# Designing a minibinder for a DUF1854 domain-containing protein

The target is a DUF1854 domain-containing protein from an Armatimonadota bacterium.

Target sequence: MNDVSNLEPNYVHGSKVRVWHPTEDSLPRCEMQNDRCLLEARIYRCFPLSAQDGYISFQDAGGHEACIVKSISELDDETRAAVEIELDRRYFTPVIARIASLKQEASLWKFDVDTQRGAHSFYLRGVRDNIHEVAPRRWQLRSIDGQRYEIRDLSLLDKRSVNLFESLF

Starting binder sequence: MSEVDRIAEAILEGEGTISYPSDTPVGRELRRLMREADESGSSLYPLLREFLEENPDEIRLID

Backbone model:
């Protein structure tokens, strides 16, 4: 890729960016004030594991990065809502509120959990490779099918859930 | 195919990138038309095309 924009990030203050969805099921359009409008934008977190609300990348259909906004808080309310919809669509991560059961089945661990989006069941192959404490008491889990799950704060789960989870270590 | 036709098609299909003076009455009206056309589909294409024809050199495809 030889696009000049790939050599240095184009930081734009969020007040200069407008994002909206043509229809509920569409990808969004992204207007950069007095510059250009991406008619079908792709929105990414630059640091999806560590700075979820910071450094939001806006790319065209060809994957060229048109701009970066340093904080989602810079965006007006409508744009922030549209961006949050897209980030949720791309980085959907069910948040575990309770562990109903946790069982080893052969080489896999089966989790039955309650999340903000309902009950989920998934399998996890290796604890050391697929369960990580990404911040104090905040854990991320990756199932064998690639779906990610999150415990936002382990100390806030009920005692049984904490005991089950800690038994893995 | 005319430049106006190319711009209108890009907007309807959601392909590419356009440039326009976003802080002017032209830019504000284009944004409004794009939002309304997206919900109405082809029924607003004649209005969008007419607007583009009335504002030559204000709106351009970049890609």
């Amino acid at each position: 890729m030889n696009d000049v924009s790939n050599l240095e990030p184009n930081y734009v203050h969020g007040s200069k960016v407008r994002v909206w969805h043509p229809t509920e099921d569409s990808l969004p359009r992204c207007e950069m004030q007095n510059d250009r409008c991406l008619l079908e934008a792709r929105i990414y977190r630059c640091f999806p594991l560590s700075a979820q609300d910071g450094y939001i990348s806006f790319q065209d259909a060809g994957g060229h990065e048109a701009c970066i906004v340093k904080s989602i808080s810079e965006l007006d309310d409508e744009t922030r809502a549209a961006v949050e919809i897209e980030l949720d669509r791309r980085y959907f991560t069910p948040v575990i509120a309770r562990i109903a059961s946790l069982k080893q089945e052969a080489s896999l661990w089966k989790f039955d959990v309650d999340t903000q989006r309902g009950a989920h069941s998934f399998y996890l192959r290796g604890v050391r490779d697929n369960i990580h404490e990404v911040a104090p008491r905040r854990w991320q889990l990756r199932s064998i099918d690639g779906q990610r799950y999150e415990i936002r704060d382990l100390s806030l789960l009920d005692k049984r859930s904490v005991n089950l989870f800690e038994s893995l270590f | 195919m005319s430049e106006v036709d190319r711009i209108a098609e890009a907007i309807l299909e959601g392909e590419g990138t356009i440039s326009y003076p976003s802080d002017t009455p032209v830019g504000r009206e284009l944004r409004r038309l794009m939002r309304e056309a997206d919900e109405s589909g082809s029924s607003l294409y004649p209005l969008l095309r007419e607007f583009l024809e009335e504002n030559p050199d204000e709106i351009r495809l970049i890609d």

Every structure and outcome here is a computer prediction, and none comes from a laboratory measurement.

## The later helices and the binder's strand

Binder R31, in helix 2, lies against target R18, W20 and E31, forming a salt bridge with E31 but holding its positive charge near R18. Would R31Y strengthen the modelled grip?

Yes, predicted binding strengthens, and this design becomes the parent, the one that further swaps are made on. Y31 keeps the contacts with target R18 and W20 but gives up E31. Binder D38 gains a hydrogen bond to target W20, while binder S22 and D23 lose touch with target E31 and Q33, respectively. A neutral ring probably suits this patch because it covers the tryptophan without repelling the arginine.

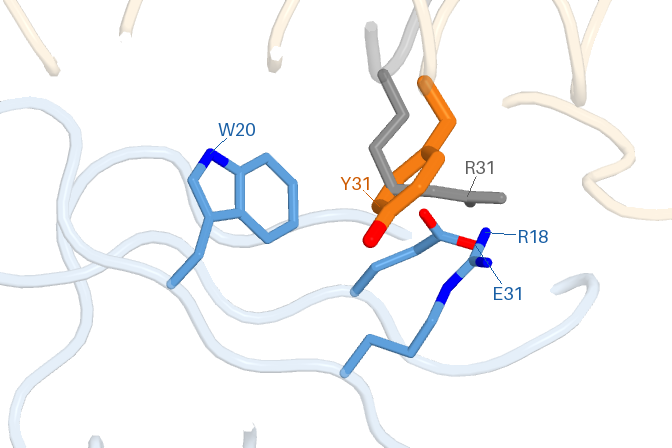
R31Y beside target R18, W20 and E31, with the old side chain gray, the new one orange and target residues blue. Each close-up shows one of several predicted models, with close polar atoms joined by dashes; a bond that most other predictions lack is treated as absent in the text.

Binder Y45, in helix 3, has no lasting contact with the target. If we make Y45F, do we lose predicted affinity?

No, it stays about level, and the parent is unchanged. F45 also stays clear of the target, so the missing hydroxyl seems to matter little.

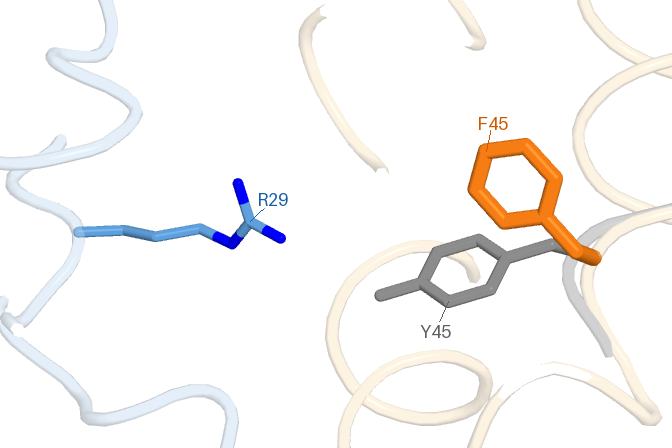
Y45F, shown with target R29.

Binder T17, in the strand, rests on target R36 and L38. What would you expect from T17L?

Expect much weaker binding. L17 keeps both contacts and also reaches target D60, so no lost contact explains the drop. Threonine's branched shape favors strands, and leucine may support this one less well.

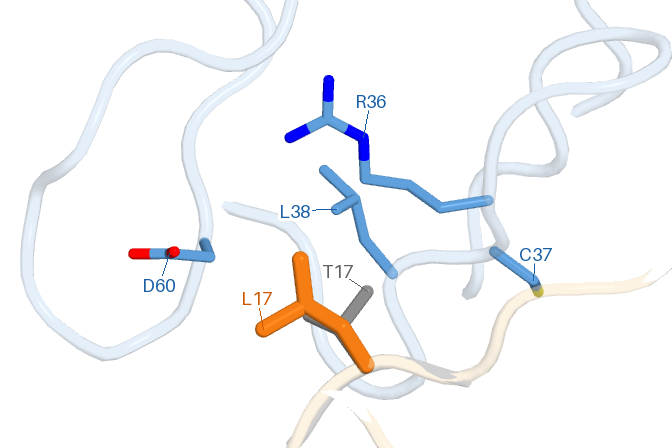
T17L among target R36, C37, L38 and D60.

Further along the strand, I18 pairs its backbone with target C37 and touches target L39, while S19 hydrogen-bonds to the backbone of target D35. Does I18F+S19H show higher predicted affinity than the parent?

No, it is sharply lower, and the binder shifts position. F18 only grazes target D35, and H19 finds no steady partner. Binder I11 and G16 lose their backbone bonds to target R29 and L39, although new contacts appear, including a backbone bond between binder Y20 and target N34. The larger side chains may disrupt the strand pairing, but their effects cannot be separated.

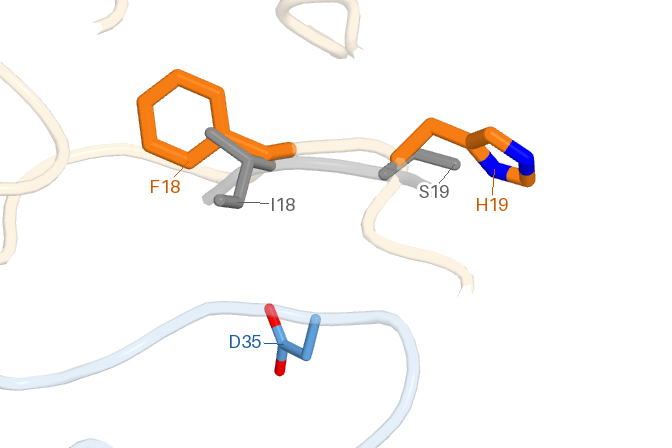
I18F+S19H near target D35, with the old binder laid onto the new pose.

## Around target R29 and L39

In helix 1, binder I11 touches target L39 and hydrogen-bonds through its backbone to target R29. In helix 2, D38 contacts target P22, hydrogen-bonds to W20 and forms a salt bridge with R29. Would I11E+D38N tighten the predicted hold?

No, it loosens greatly, and no reliable bound arrangement emerges. Putting a charge beside a leucine and neutralizing a salt-bridge partner could each be costly.

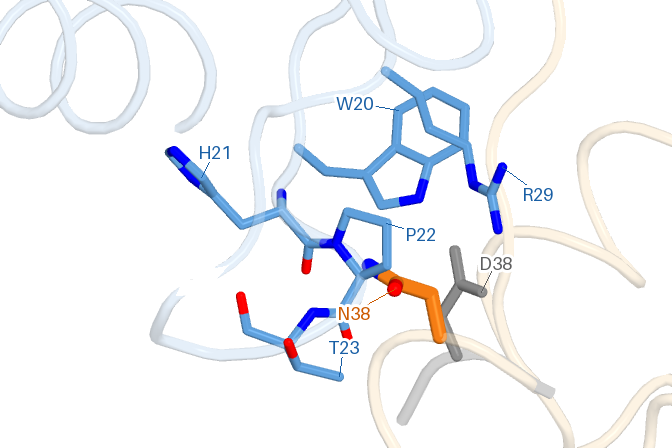
D38N near target W20, H21, P22, T23 and R29, with the variant laid onto the earlier design's pose.

Binder G14, in the loop before the strand, only brushes target R29, L39 and E40. If we make G14Y, does computed affinity suffer?

Yes, it falls, even though Y14 settles against target P22 and R29. The added contacts do not account for the loss, though such a large ring may strain the loop.

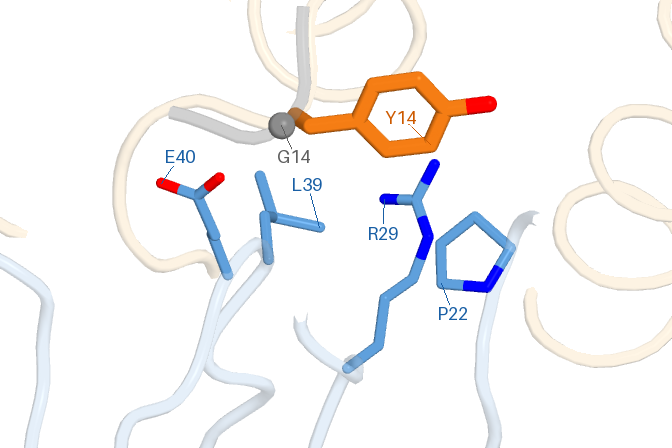
G14Y with target P22, R29, L39 and E40.

Binder I11 touches target L39 and bonds to R29, while G16, in the loop, pairs its backbone with L39. What should we expect of I11F+G16Y?

Expect far weaker binding, with the binder's placement left uncertain. Two added rings probably crowd the space around target L39, though either might be enough alone.

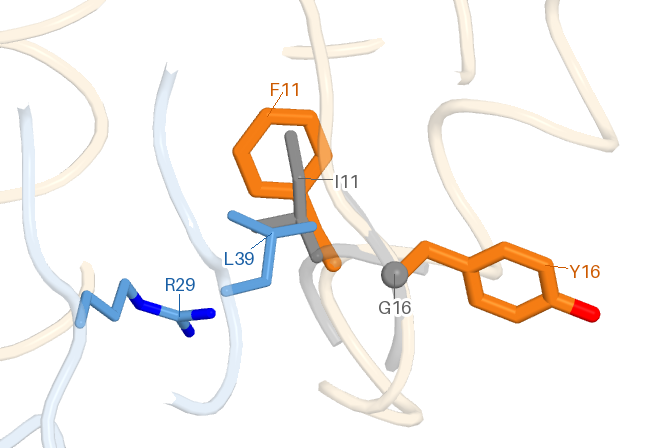
G16Y and I11F beside target R29 and L39.

In the same loop, G14 lightly meets target R29, L39 and E40, and E15 just reaches L39. Is predicted affinity enhanced in G14S+E15R?

Yes, and this design becomes the parent, carrying Y31 with it. S14 hydrogen-bonds to target R29, while R15 still only skims L39. Serine may offer a polar partner without tyrosine's bulk, and the charge reversal at 15 may help near target E40. Neither swap is tried alone, so the credit is shared.

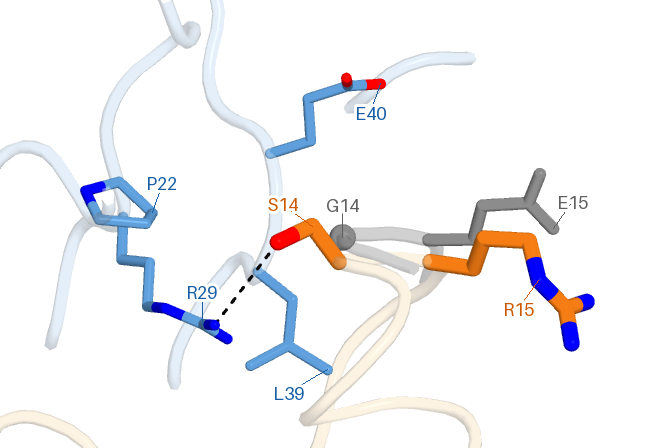
G14S+E15R with target P22, R29, L39 and E40.

## Target N34 and the W20 patch

Binder P21, just past the strand, makes glancing contact with target N34, and M34 in helix 2 leans on target W20. Would P21L+M34Y improve the modelled grip?

No, it weakens greatly, and the prediction settles on no dependable complex. Losing proline may slacken the loop, or tyrosine may fit less easily than flexible methionine.

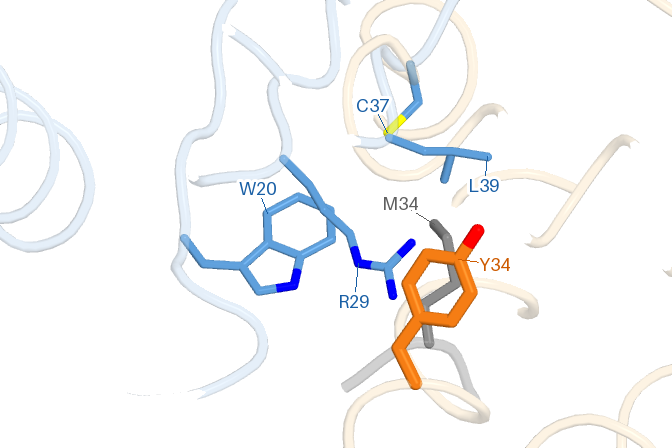
M34Y near target W20, R29, C37 and L39, with the variant laid onto the earlier design's pose.

Binder S22, in the loop after the strand, makes several hydrogen bonds with target N34, while Y31 covers target R18 and W20. Does making S22L+Y31N cost predicted affinity?

Yes, a great deal. L22 rests on target D35 without the N34 bonds, and N31 hydrogen-bonds to target E31 but leaves R18 and W20. Both losses plausibly contribute, since leucine has no hydroxyl and asparagine has no broad ring.

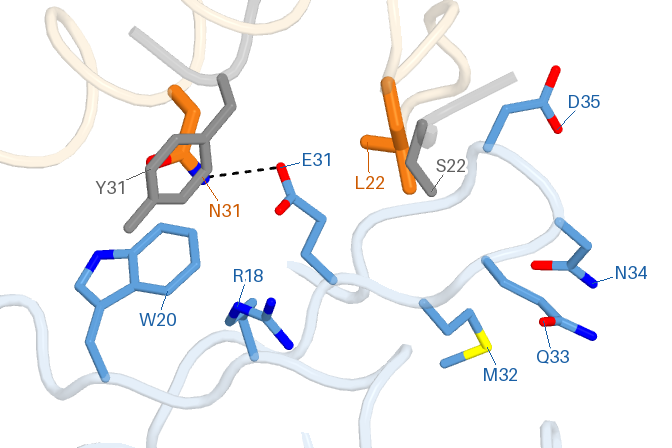
S22L+Y31N with target R18, W20, E31, M32, Q33, N34 and D35.

Binder G16 pairs with the backbone of target L39, and S22 bonds to target N34, at opposite ends of the strand. What would you expect from G16F+S22L?

Expect much poorer binding, with no trustworthy placement of the binder. Bulky nonpolar side chains may unsettle the anchor at either end, or both.

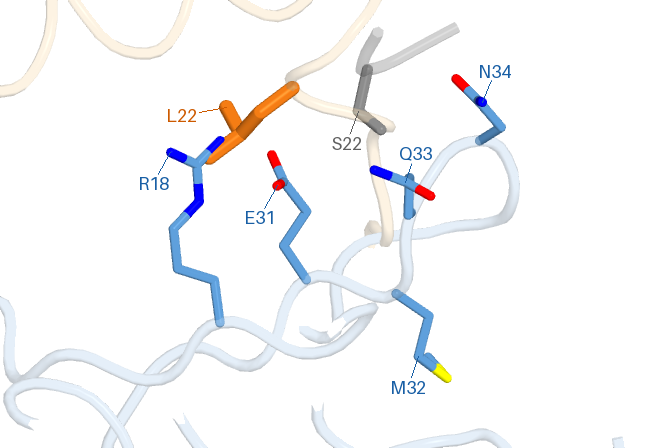
S22L near target R18, E31, M32, Q33 and N34, with the variant laid onto the earlier design's pose.

Binder Y31 lies on target R18 and W20. Does Y31R show greater computed affinity than the parent?

No, it is diminished. R31 keeps those contacts and recovers the salt bridge with target E31, but again brings like charges together at R18. This agrees with the first design and suggests that the bridge does not make up for the repulsion and the lost ring.

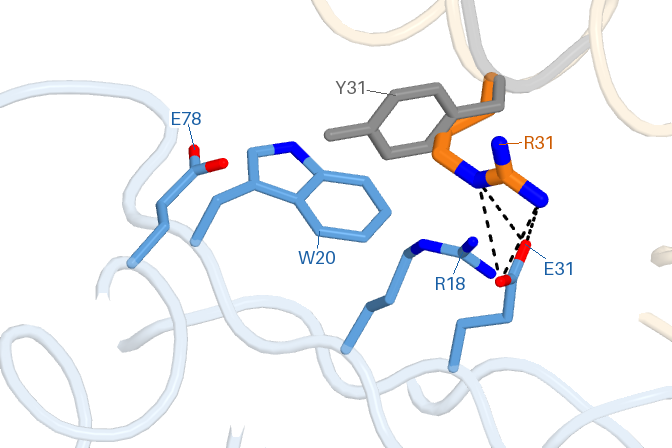
Y31R with target R18, W20, E31 and E78.

Binder I18 pairs with target C37 and touches L39, while S22 bonds to target N34. Would I18Y+S22L strengthen predicted binding?

No, it weakens severely, and no convincing complex forms. Both designs with a ring at 18 fare badly, as do all with L22, but each carries a second swap, so the blame remains uncertain.

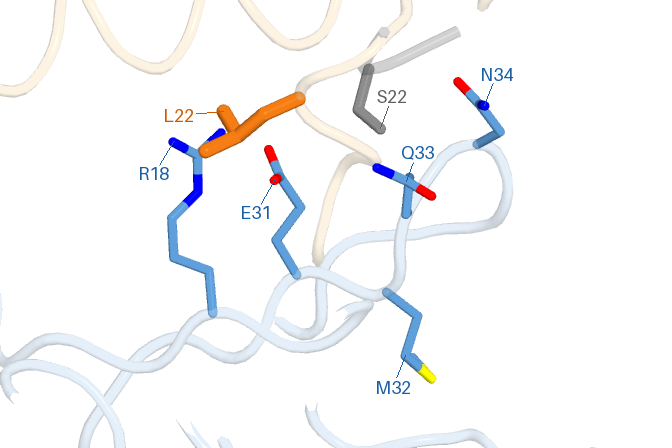
S22L beside target R18, E31, M32, Q33 and N34, with the variant laid onto the earlier design's pose.

Binder I18 meets target C37 and L39, and Y31 meets target R18 and W20. If we make I18V+Y31R, do we give up predicted affinity?

Yes, it falls. V18 preserves isoleucine's contacts, R31 again sits near target R18 while bridging to E31, and binder M34 gains contact with target R29. Y31R alone gives a similar setback, so valine, branched like isoleucine, may be tolerated.

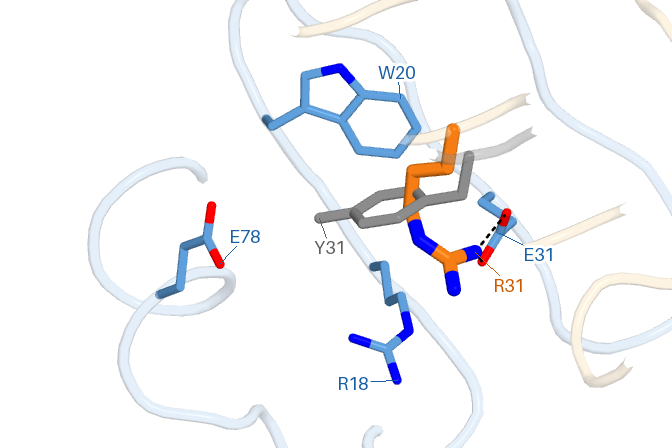
Y31R among target R18, W20, E31 and E78.

## Target E31, W20 and E78

Binder Y20, in the strand, lies against target C37 and E31 and hydrogen-bonds to the latter. R35, in helix 2, rests on target W20 and forms a salt bridge with E78. What would you expect from Y20L+R35Y?

Expect far weaker binding. L20 still touches target E31 and C37, adding R36 and a backbone bond to D35, and binder S22 now bonds to E31. Y35 lies on target W20 and hydrogen-bonds to E78. These contacts apparently cannot replace Y20's hydrogen bond, R35's charge pair, or both.

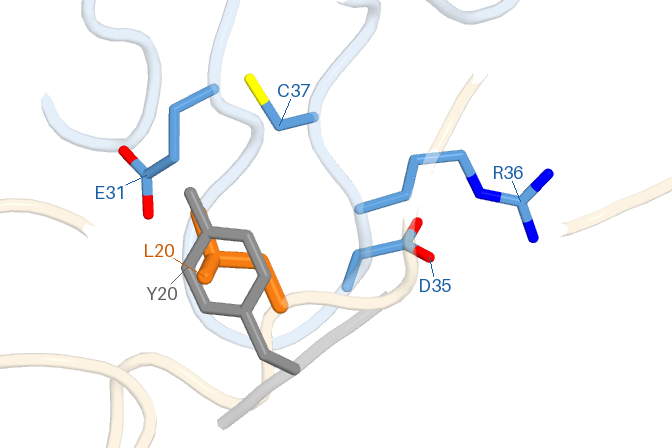
Y20L with target E31, D35, R36 and C37.

Binder R35 spans target W20 and E78. Does R35H raise predicted affinity above the parent's?

No, it lowers it. H35 keeps target W20 but loses the salt bridge, probably because histidine is shorter and mostly uncharged.

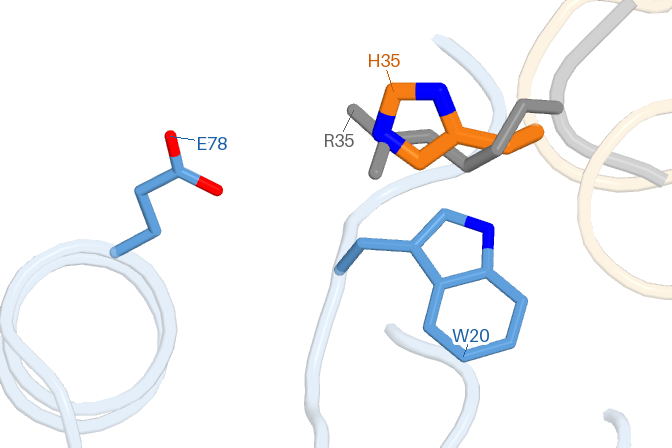
R35H with target W20 and E78.

Binder Y20 touches target C37 and bonds to E31, while M34 rests on target W20. Would Y20L+M34F firm up the modelled grip?

No, it becomes much weaker, and the binder has no reliable position. Leucine lacks the hydroxyl for target E31, and a ring at 34 may crowd W20, but neither effect is isolated.

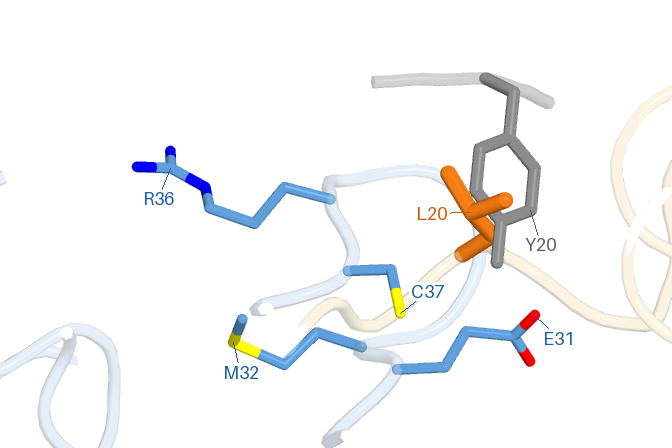
Y20L near target E31, M32, R36 and C37, with the variant laid onto the earlier design's pose.

## What this target wants

The best design carries G14S+E15R+R31Y. Its interface is predicted with confidence, and its computed binding is far better than the starting binder's.

Final binder sequence: MSEVDRIAEAILESRGTISYPSDTPVGRELYRLMREADESGSSLYPLLREFLEENPDEIRLID

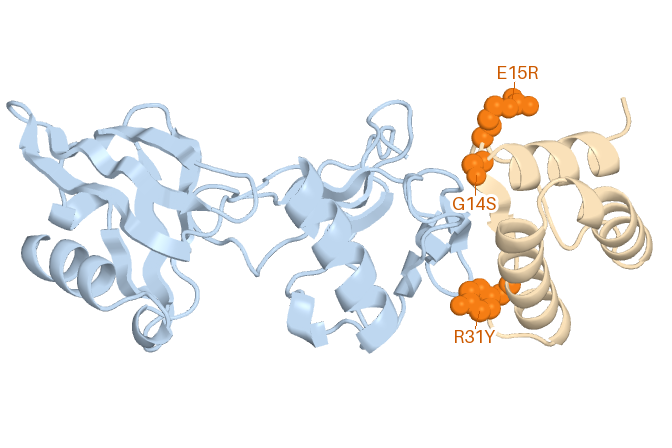
The final complex, with the target pale blue, the binder pale orange and side chains that differ from the start as orange spheres.

The predictions favor keeping the backbone bonds from binder G16 and I18 to target L39 and C37. Around them, they favor nonpolar I11, branched T17 and I18, Y20's hydroxyl for target E31, and small polar S19 and S22 for target D35 and N34. In the loop, they favor S14, which bonds to target R29, together with R15.

On helix 2, the predictions favor surrounding target W20 with a neutral ring at 31, flexible M34, a long positive side chain at 35 for target E78, and acidic D38 for target R29.

The clearest things to avoid are arginine at binder position 31, leucine at 17, tyrosine at 14 and histidine at 35. Rings at 11, 16, 18 or 34 and leucine at 20 or 22 also look unfavorable, though that evidence comes only from paired swaps.